# Nanobody variants against a Bacillota cyclophilin-like domain-containing protein

Target sequence: MKKMCLGLCLLMIISGCQKQSQNDLSDTYQEDYSHETTNKQNKGDNDMQQLTLTIHHQDFSVTLEDNATVTEFMKYLPMTITMDELHGNEKYYYMNQKLPTNAQSVDFIEAGDLMLFGDNCLVLFYKSFQTSYTYTRLGHVDDVNGFIKQIDSNSLQVNIYQ

Starting nanobody (VHH): QVQLVESGGGLVQAGGSLRLSCAASGSISSDGTWGWYRQAPGKQRELVAAIFSDGETIYADSVKGRFTISRDNAKNTVYLQMNSLKPGDTAVYYCNLLERYGSGRARYWGQGTQVTVSS

Structure prediction before any mutation:
């Protein structure tokens, strides 16, 4: 399972990185933002859904994106999963179900990002870094500082619920 | 509405230093990610440096060890200290702020400030 995930990442790197890394950084974030909502959204008043991650007996709220992927993902909660370590940056888990995808270039990963890689790989990031990979965004952990204190290089048991 | 205003650009001899500043007007959150980008004539815009809300920084390889990004959340300002400048650093430098708002995201750009490094 770890080898398959690494293999997928390597294949994505070979085919996508050279063409996307520069153009996507400058163009994607300028064009993909909800510009028509910028004036309205400076105050953050959209209806938000949240879920809870329980890690080492501590609860962390995650603010969710408003998209079809999140809508489908929520139907499988509650769940208890063991997420495996990757690269010193992230924990991942392959779901048995496939989710709708809208994979986009993201420019940056931020610690606390919860994302979908492919159509069934749930990824919880705990480091911030630049990437050329594409993801479907699911949400972001609200208390990043508290969250990263719970993370080490071991596999991570996570309870996820509404 | 958020507006970003850059300052500190100009003409400098190779080996010199400049400090860029970018201040945001309006209400912004401390959760945002600040970045500096640059665009030289005939080239695509490239990331120079970014500073995340947790204080982590990234730099383009071409500027590591010479440039330092920092932020002052009380002043809603990001800085780029540029030392040991080279002619290849000549570009328009753009400030960028990426914010999260619940389920939404907004990215703001400054108008750019010219940096010219003479040999």
């Amino acid at each position: 399972m770890k080898k398959m995930c690494l293999g997928l990442c390597l294949l994505m790197i070979i085919s996508g990185c050279q063409k996307q890394s520069q153009n996507d950084l400058s163009d994607t974030y300028q064009e993909d933002y909800s510009h028509e909502t910028t004036n309205k959204q400076n105050k953050g008043d959209n209806d938000m859904q949240q879920l809870t991650l329980t890690i080492h007996h501590q609860d962390f709220s995650v603010t969710l994106e408003d998209n079809a992927t999140v809508t489908e993902f929520m139907k499988y909660l509650p769940m208890t999963i063991t997420m495996d370590e990757l690269h010193g940056n992230e924990k991942y888990y392959y779901m048995n179900q496939k989710l709708p995808t809208n994979a986009q270039s993201v420019d940056f990963i931020e610690a606390g990002d919860l994302m979908l890689f492919g159509d069934n790989c749930l990824v919880l990031f705990y480091k911030s870094f630049q990437t050329s990979y594409t993801y479907t965004r699911l949400g972001h952990v609200d208390d990043v500082n508290g969250f990263i204190k719970q993370i080490d290089s071991n596999s991570l048991q996570v309870n996820i619920y509404q | 509405q958020v507006q970003l205003v850059e300052s500190g650009g100009g003409l400098v001899q190779a080996g010199g230093s400049l400090r860029l500043s970018c201040a945001a007007s309006g209400s912004i959150s401390s959760d945002g990610t600040w970045g500096w980008y640059r665009q030289a004539p005939g080239k695509q815009r490239e990331l120079v440096a970014a500073i995340f809300s947790d204080g982590e920084t990234i730099y383009a390889d071409s500027v590591k060890g010479r440039f330092t990004i920092s932020r002052d959340n009380a002043k809603n300002t990001v800085y780029l200290q540029m030392n040991s400048l080279k002619p290849g650093d000549t570009a328009v430098y753009y400030c960028n702020l990426l914010e999260r708002y619940g389920s939404g995201r907004a990215r703001y750009w400054g108008q750019g400030t010219q940096v010219t490094v003479s040999s």

The site centers on the target's D107–A111 loop, with E65, S128, Q130, R137 and H140 nearby. At the start, the nanobody's T33, L47, A50, F52 and I58 surround target F108, while its CDR3 arginines R100, R105 and R107 pair with acidic residues. Numbering is sequential along each chain.

All structures and outcomes here are model predictions, with no experimental testing. Each mutant changes the nanobody and is compared with the parent sequence, the best design up to that point.

## 1. Y101V

Y101V, in CDR3, is predicted to be tolerated. The tyrosine only brushes target Q41, N42 and K43, and valine makes no lasting contact as the nanobody repositions. The ring appears to contribute little.

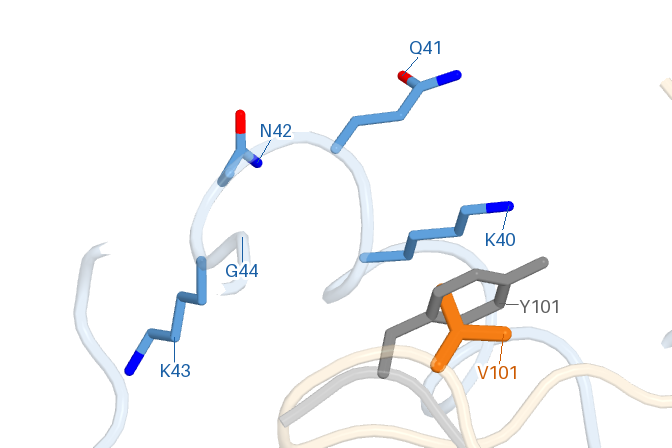
Y101V near target K40–G44, with the old side chain gray, the new one orange and target residues blue. In every panel, a dashed line is a polar contact in that particular model; the text counts only contacts that most of the models share.

## 2. Y101R

With Y101R, predicted binding is about the same. The binding position shifts, and the arginine just grazes target K43. A positive charge here seems to find no useful partner.

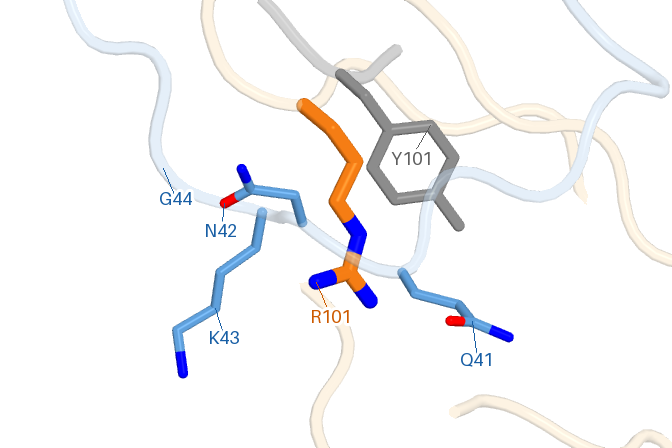
Y101R near target Q41–G44.

## 3. S103A

S103A, in CDR3, ranks level with the parent sequence. Alanine rests against target E65 as serine does, suggesting that the hydroxyl is dispensable. The nanobody moves and its R105 loses the salt bridge to E65, at no evident net cost.

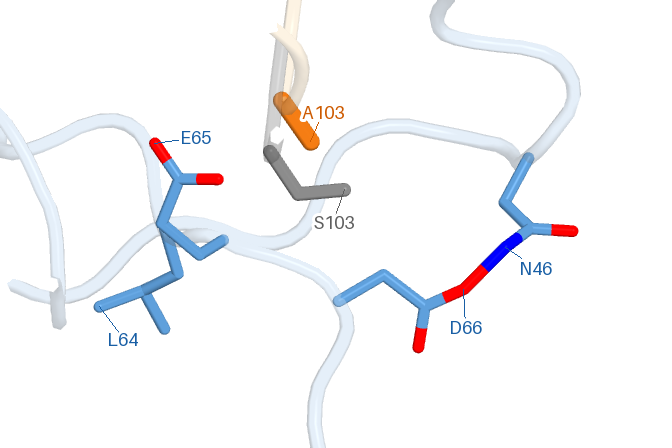
S103A with target L64, E65 and D66.

## 4. G102R and R105M

Together, the CDR3 changes G102R and R105M have a negative predicted effect. In the parent sequence, G102 lightly touches target M48 and T63, while R105 forms salt bridges with target E65 and E110. The mutant cannot be placed reliably. Added bulk at 102, lost charge at 105 or both could be responsible.

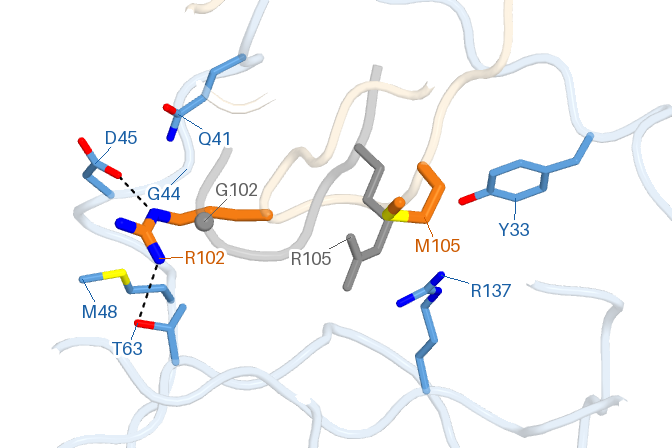
G102R and R105M with target M48, T63 and R137.

## 5. R105Y

R105Y is predicted to bind much more weakly. Tyrosine cannot reproduce the arginine's salt bridges, and no dependable binding position emerges. Although R105 lies against the like-charged target R137, attraction to the neighboring glutamates probably outweighs that repulsion.

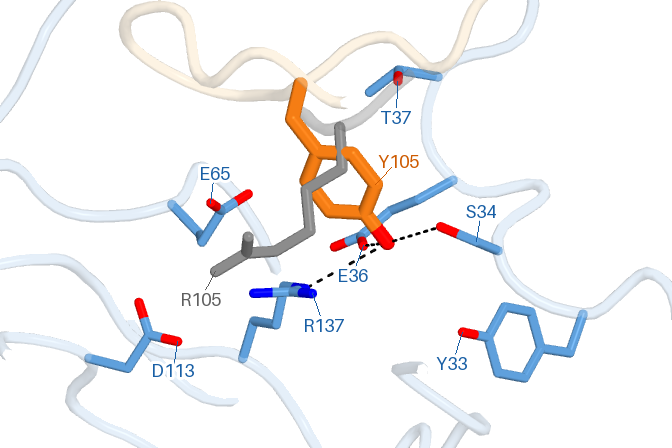
R105Y with target E65, D113 and R137.

## 6. Y101P and R105W

Combining Y101P with R105W is predicted to be highly damaging, and the complex becomes uncertain. Tryptophan removes the charge facing the target's glutamates, which may be explanation enough, though proline could also constrain CDR3 unfavorably.

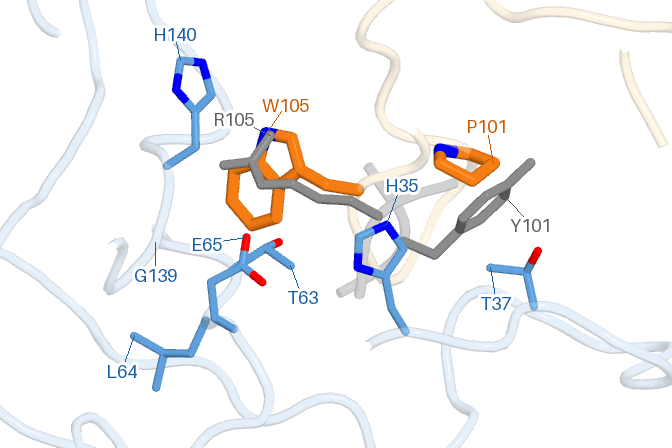
Y101P and R105W with target T63, E65 and H140.

## 7. F52L and R105E

Predicted binding is weaker with F52L and R105E. Leucine replaces a CDR2 ring that lies against target F108 and S128, and glutamate puts negative charge where arginine meets target E65 and E110. Either could hurt, and the model settles on no clear arrangement that would distinguish them.

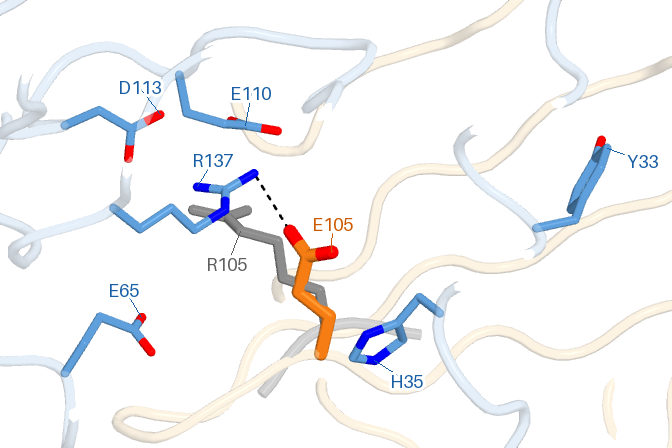
R105E with target E65, E110 and R137.

## 8. R100Q and R107W

The R100Q and R107W mutant ranks far lower. In the parent sequence, R100 pairs with target E110 and hydrogen-bonds to target H140, while R107 pairs with target D107. Both replacements are neutral, so lost charge pairing is a plausible cause, but the mutant's placement is unreliable.

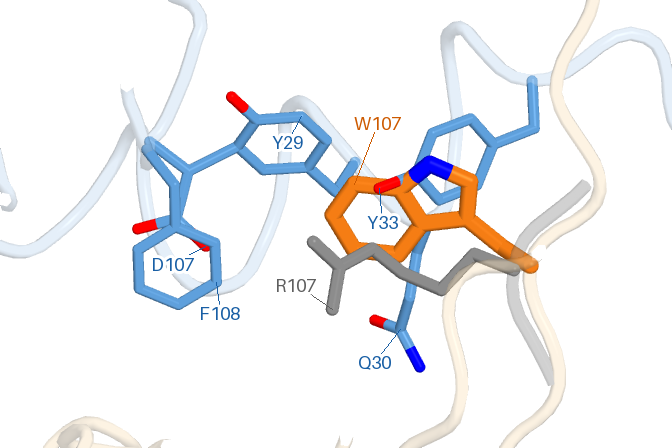
R107W, overlaid on the parent complex, with target Y33, D107 and F108.

## 9. R105I

The predicted effect of R105I is strongly negative. Isoleucine offers the target's glutamates neither charge nor hydrogen bonds, and the binding position is again unresolved. Taken with R105Y, this suggests that hydrophobic bulk cannot stand in for the arginine.

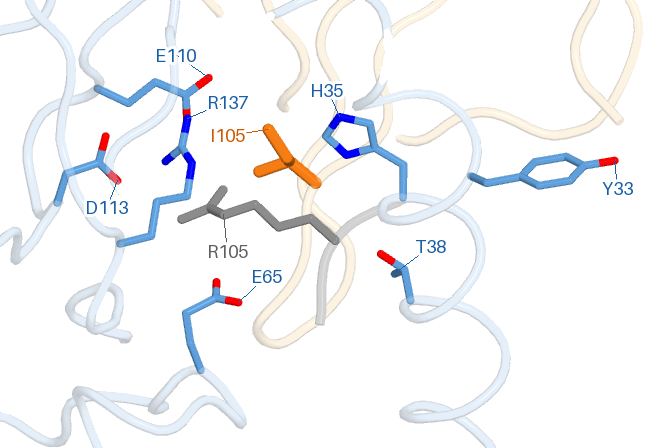
R105I with target E65, E110 and R137.

## 10. T57I

T57I, in CDR2, leaves predicted binding essentially unchanged. The nanobody shifts, but neither side chain keeps a contact with the target, so the added hydrophobic surface apparently goes unused.

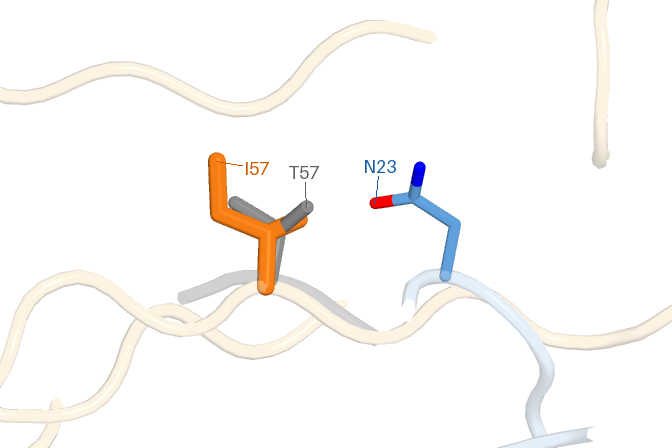
T57I with target N23, the parent nanobody overlaid on the mutant complex.

## 11. G104T and R107K

The CDR3 pair G104T and R107K is predicted to be advantageous, and this mutant becomes the parent sequence. Threonine grazes target T38, where glycine has no stable contact. Lysine keeps the salt bridge to target D107 and also leans against target Y33. As the nanobody resettles, its L98 meets target D107 and F108. Extra packing with the charge preserved may explain the gain, but neither change can be credited alone.

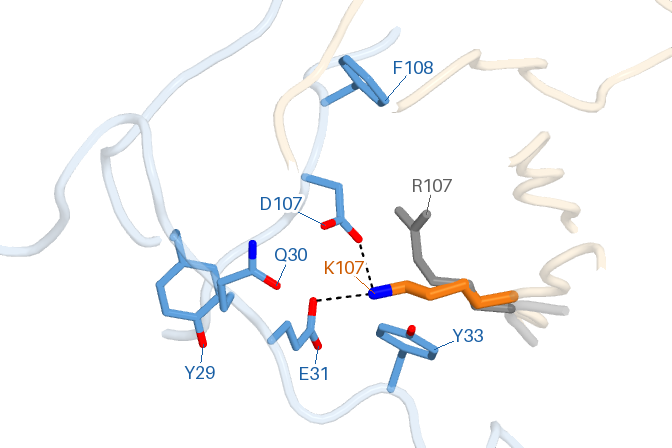
R107K with target Y33, D107 and F108.

## 12. A106Y

A106Y, in CDR3, has a neutral predicted effect. With some repositioning, a glancing contact with target T38 gives way to one with target N39. The larger ring seems to find no pocket, and the change is not kept.

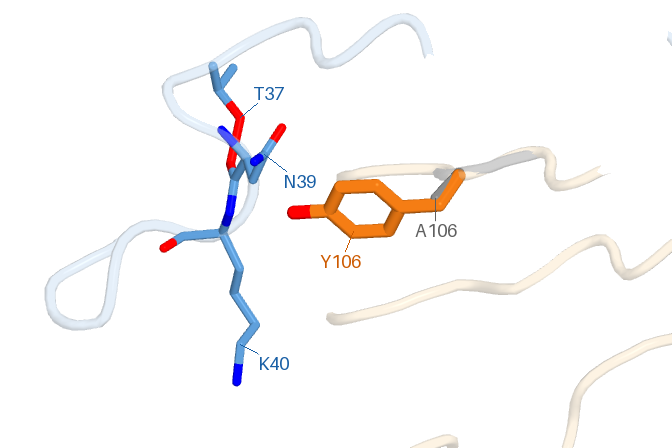
A106Y with target T37, N39 and K40, the parent nanobody overlaid on the mutant complex.

## 13. Y101I and G102P

With Y101I and G102P, the nanobody is predicted to bind more weakly. Position 101 loses a faint contact with target D45, and position 102 trades light contacts with target D45, M48 and T63 for one with E65. The nanobody shifts, bringing its L47 against target Q130. Since 101 tolerates valine and arginine, proline's rigid backbone is the likelier cause, though it is not isolated.

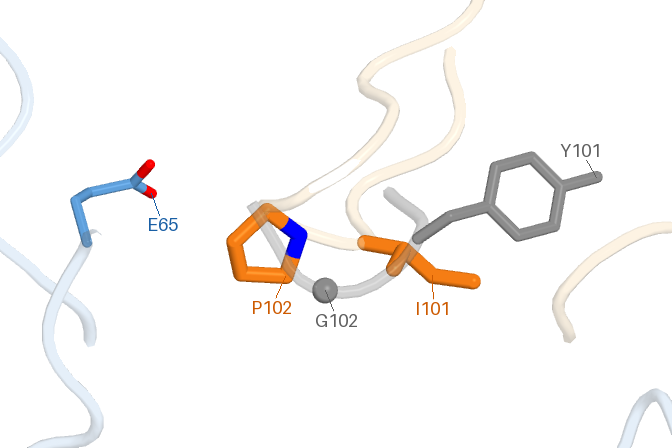
Y101I and G102P with target E65, the parent nanobody overlaid on the mutant complex.

## 14. D54T

Predicted binding is much stronger with D54T, in CDR2, and the change joins the parent sequence. Aspartate skims target A111 and S128; threonine skims A111, V144 and N145. The clearer difference is at nanobody E56, which in the adjusted complex lies against target S128 and hydrogen-bonds to it, including to its backbone. Removing a negative charge near an acidic surface may let CDR2 seat better.

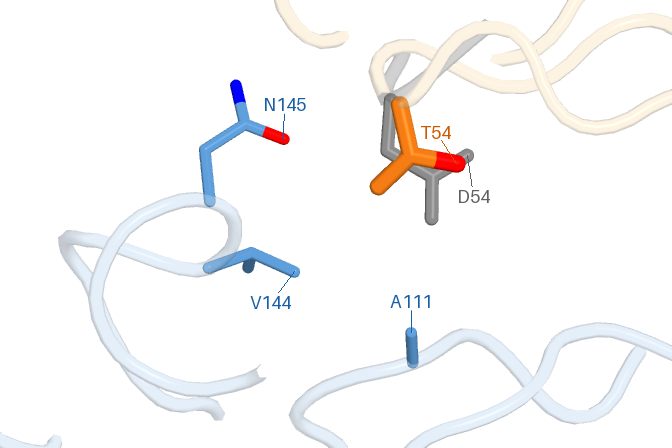
D54T with target A111, V144 and N145, the parent nanobody overlaid on the mutant complex.

## 15. L98M and R100Q

L98M with R100Q is predicted to be severely damaging, and the model cannot position the mutant with confidence. Methionine alters a CDR3 residue that rests on target D107 and F108, and glutamine cannot form the salt bridge to target E110. Both mutants carrying R100Q fare badly, which implicates it, although each has a second change.

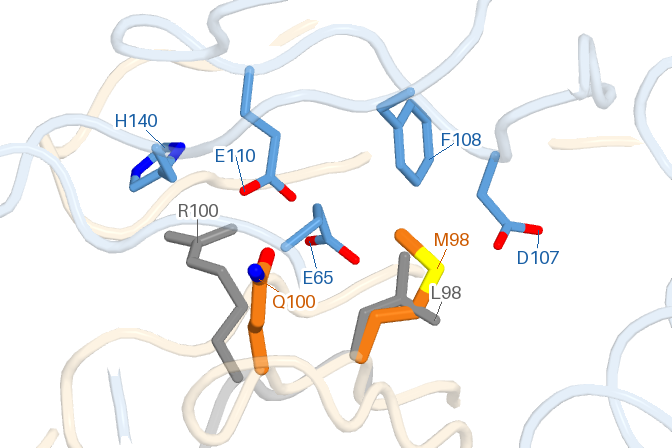
L98M and R100Q, overlaid on the parent complex, with target D107, F108, E110 and H140.

## 16. T33I and T104N

The T33I and T104N mutant ranks lower. In CDR1, isoleucine still meets target F108 but lies against E110 without threonine's hydrogen bond. In CDR3, asparagine loses a slight contact with target N39. The nanobody moves, its F52 gaining target F129 and its L98 leaving target D107. The lost hydrogen bond is a reasonable suspect, but the two effects cannot be separated.

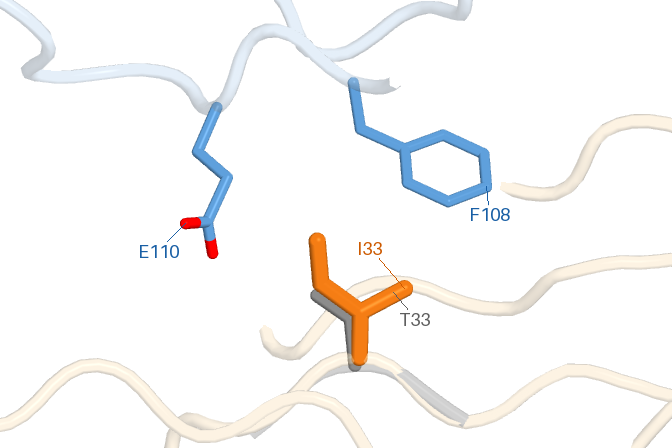
T33I with target F108 and E110, the parent nanobody overlaid on the mutant complex.

## 17. G102D

G102D makes predicted binding far weaker. Glycine lightly touches target M48 and T63, while aspartate reaches only T63 in a shifted complex. So small a contact difference does not explain the drop. Every mutant replacing G102 ranks lower, so the loop may need glycine's small size or backbone freedom.

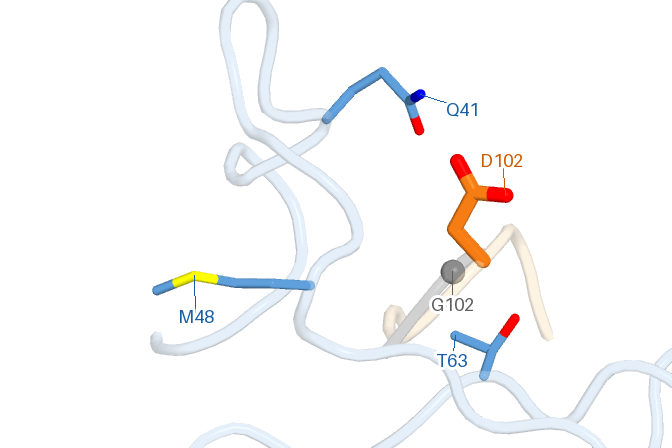
G102D with target Q41, M48 and T63.

## The resulting design

The best design carries D54T, G104T and R107K. It ranks far higher than the start and has a confidently predicted interface.

Final sequence: QVQLVESGGGLVQAGGSLRLSCAASGSISSDGTWGWYRQAPGKQRELVAAIFSTGETIYADSVKGRFTISRDNAKNTVYLQMNSLKPGDTAVYYCNLLERYGSTRAKYWGQGTQVTVSS

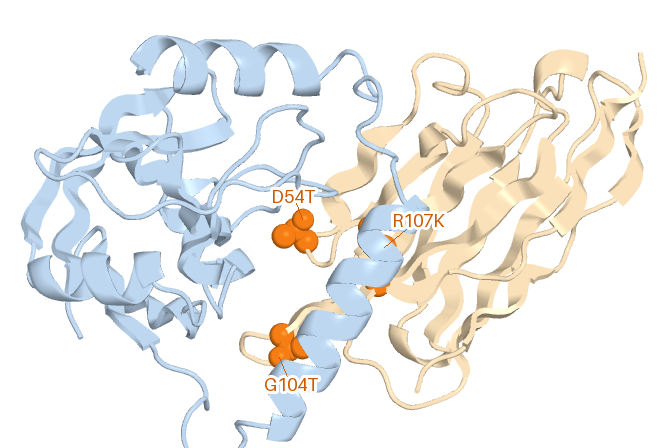
The final complex, with the target pale blue, the nanobody pale orange and side chains that differ from the start as orange spheres.

## What the predictions favor

The modeled interface surrounds target F108 with the nanobody's largely hydrophobic L47, A50, F52, I58 and L98. Nanobody T33 joins them and offers a hydroxyl to target E110. These preferences rest mainly on contacts, as none of these positions is changed alone.

The target's acidic residues favor positive CDR3 side chains: R100 for E110, R105 for E65 and K107 for D107. The evidence is firmest for R105, even though its bridge to E110 is absent from the final model. In CDR2, neutral threonine is strongly preferred to aspartate at 54, with E56 hydrogen-bonding to target S128. T104 is supported only together with K107.

Nanobody positions 57, 101, 103 and 106 accept the single changes tried, without gain. The predictions argue against removing the CDR3 positive charges, replacing G102 or placing aspartate at 54.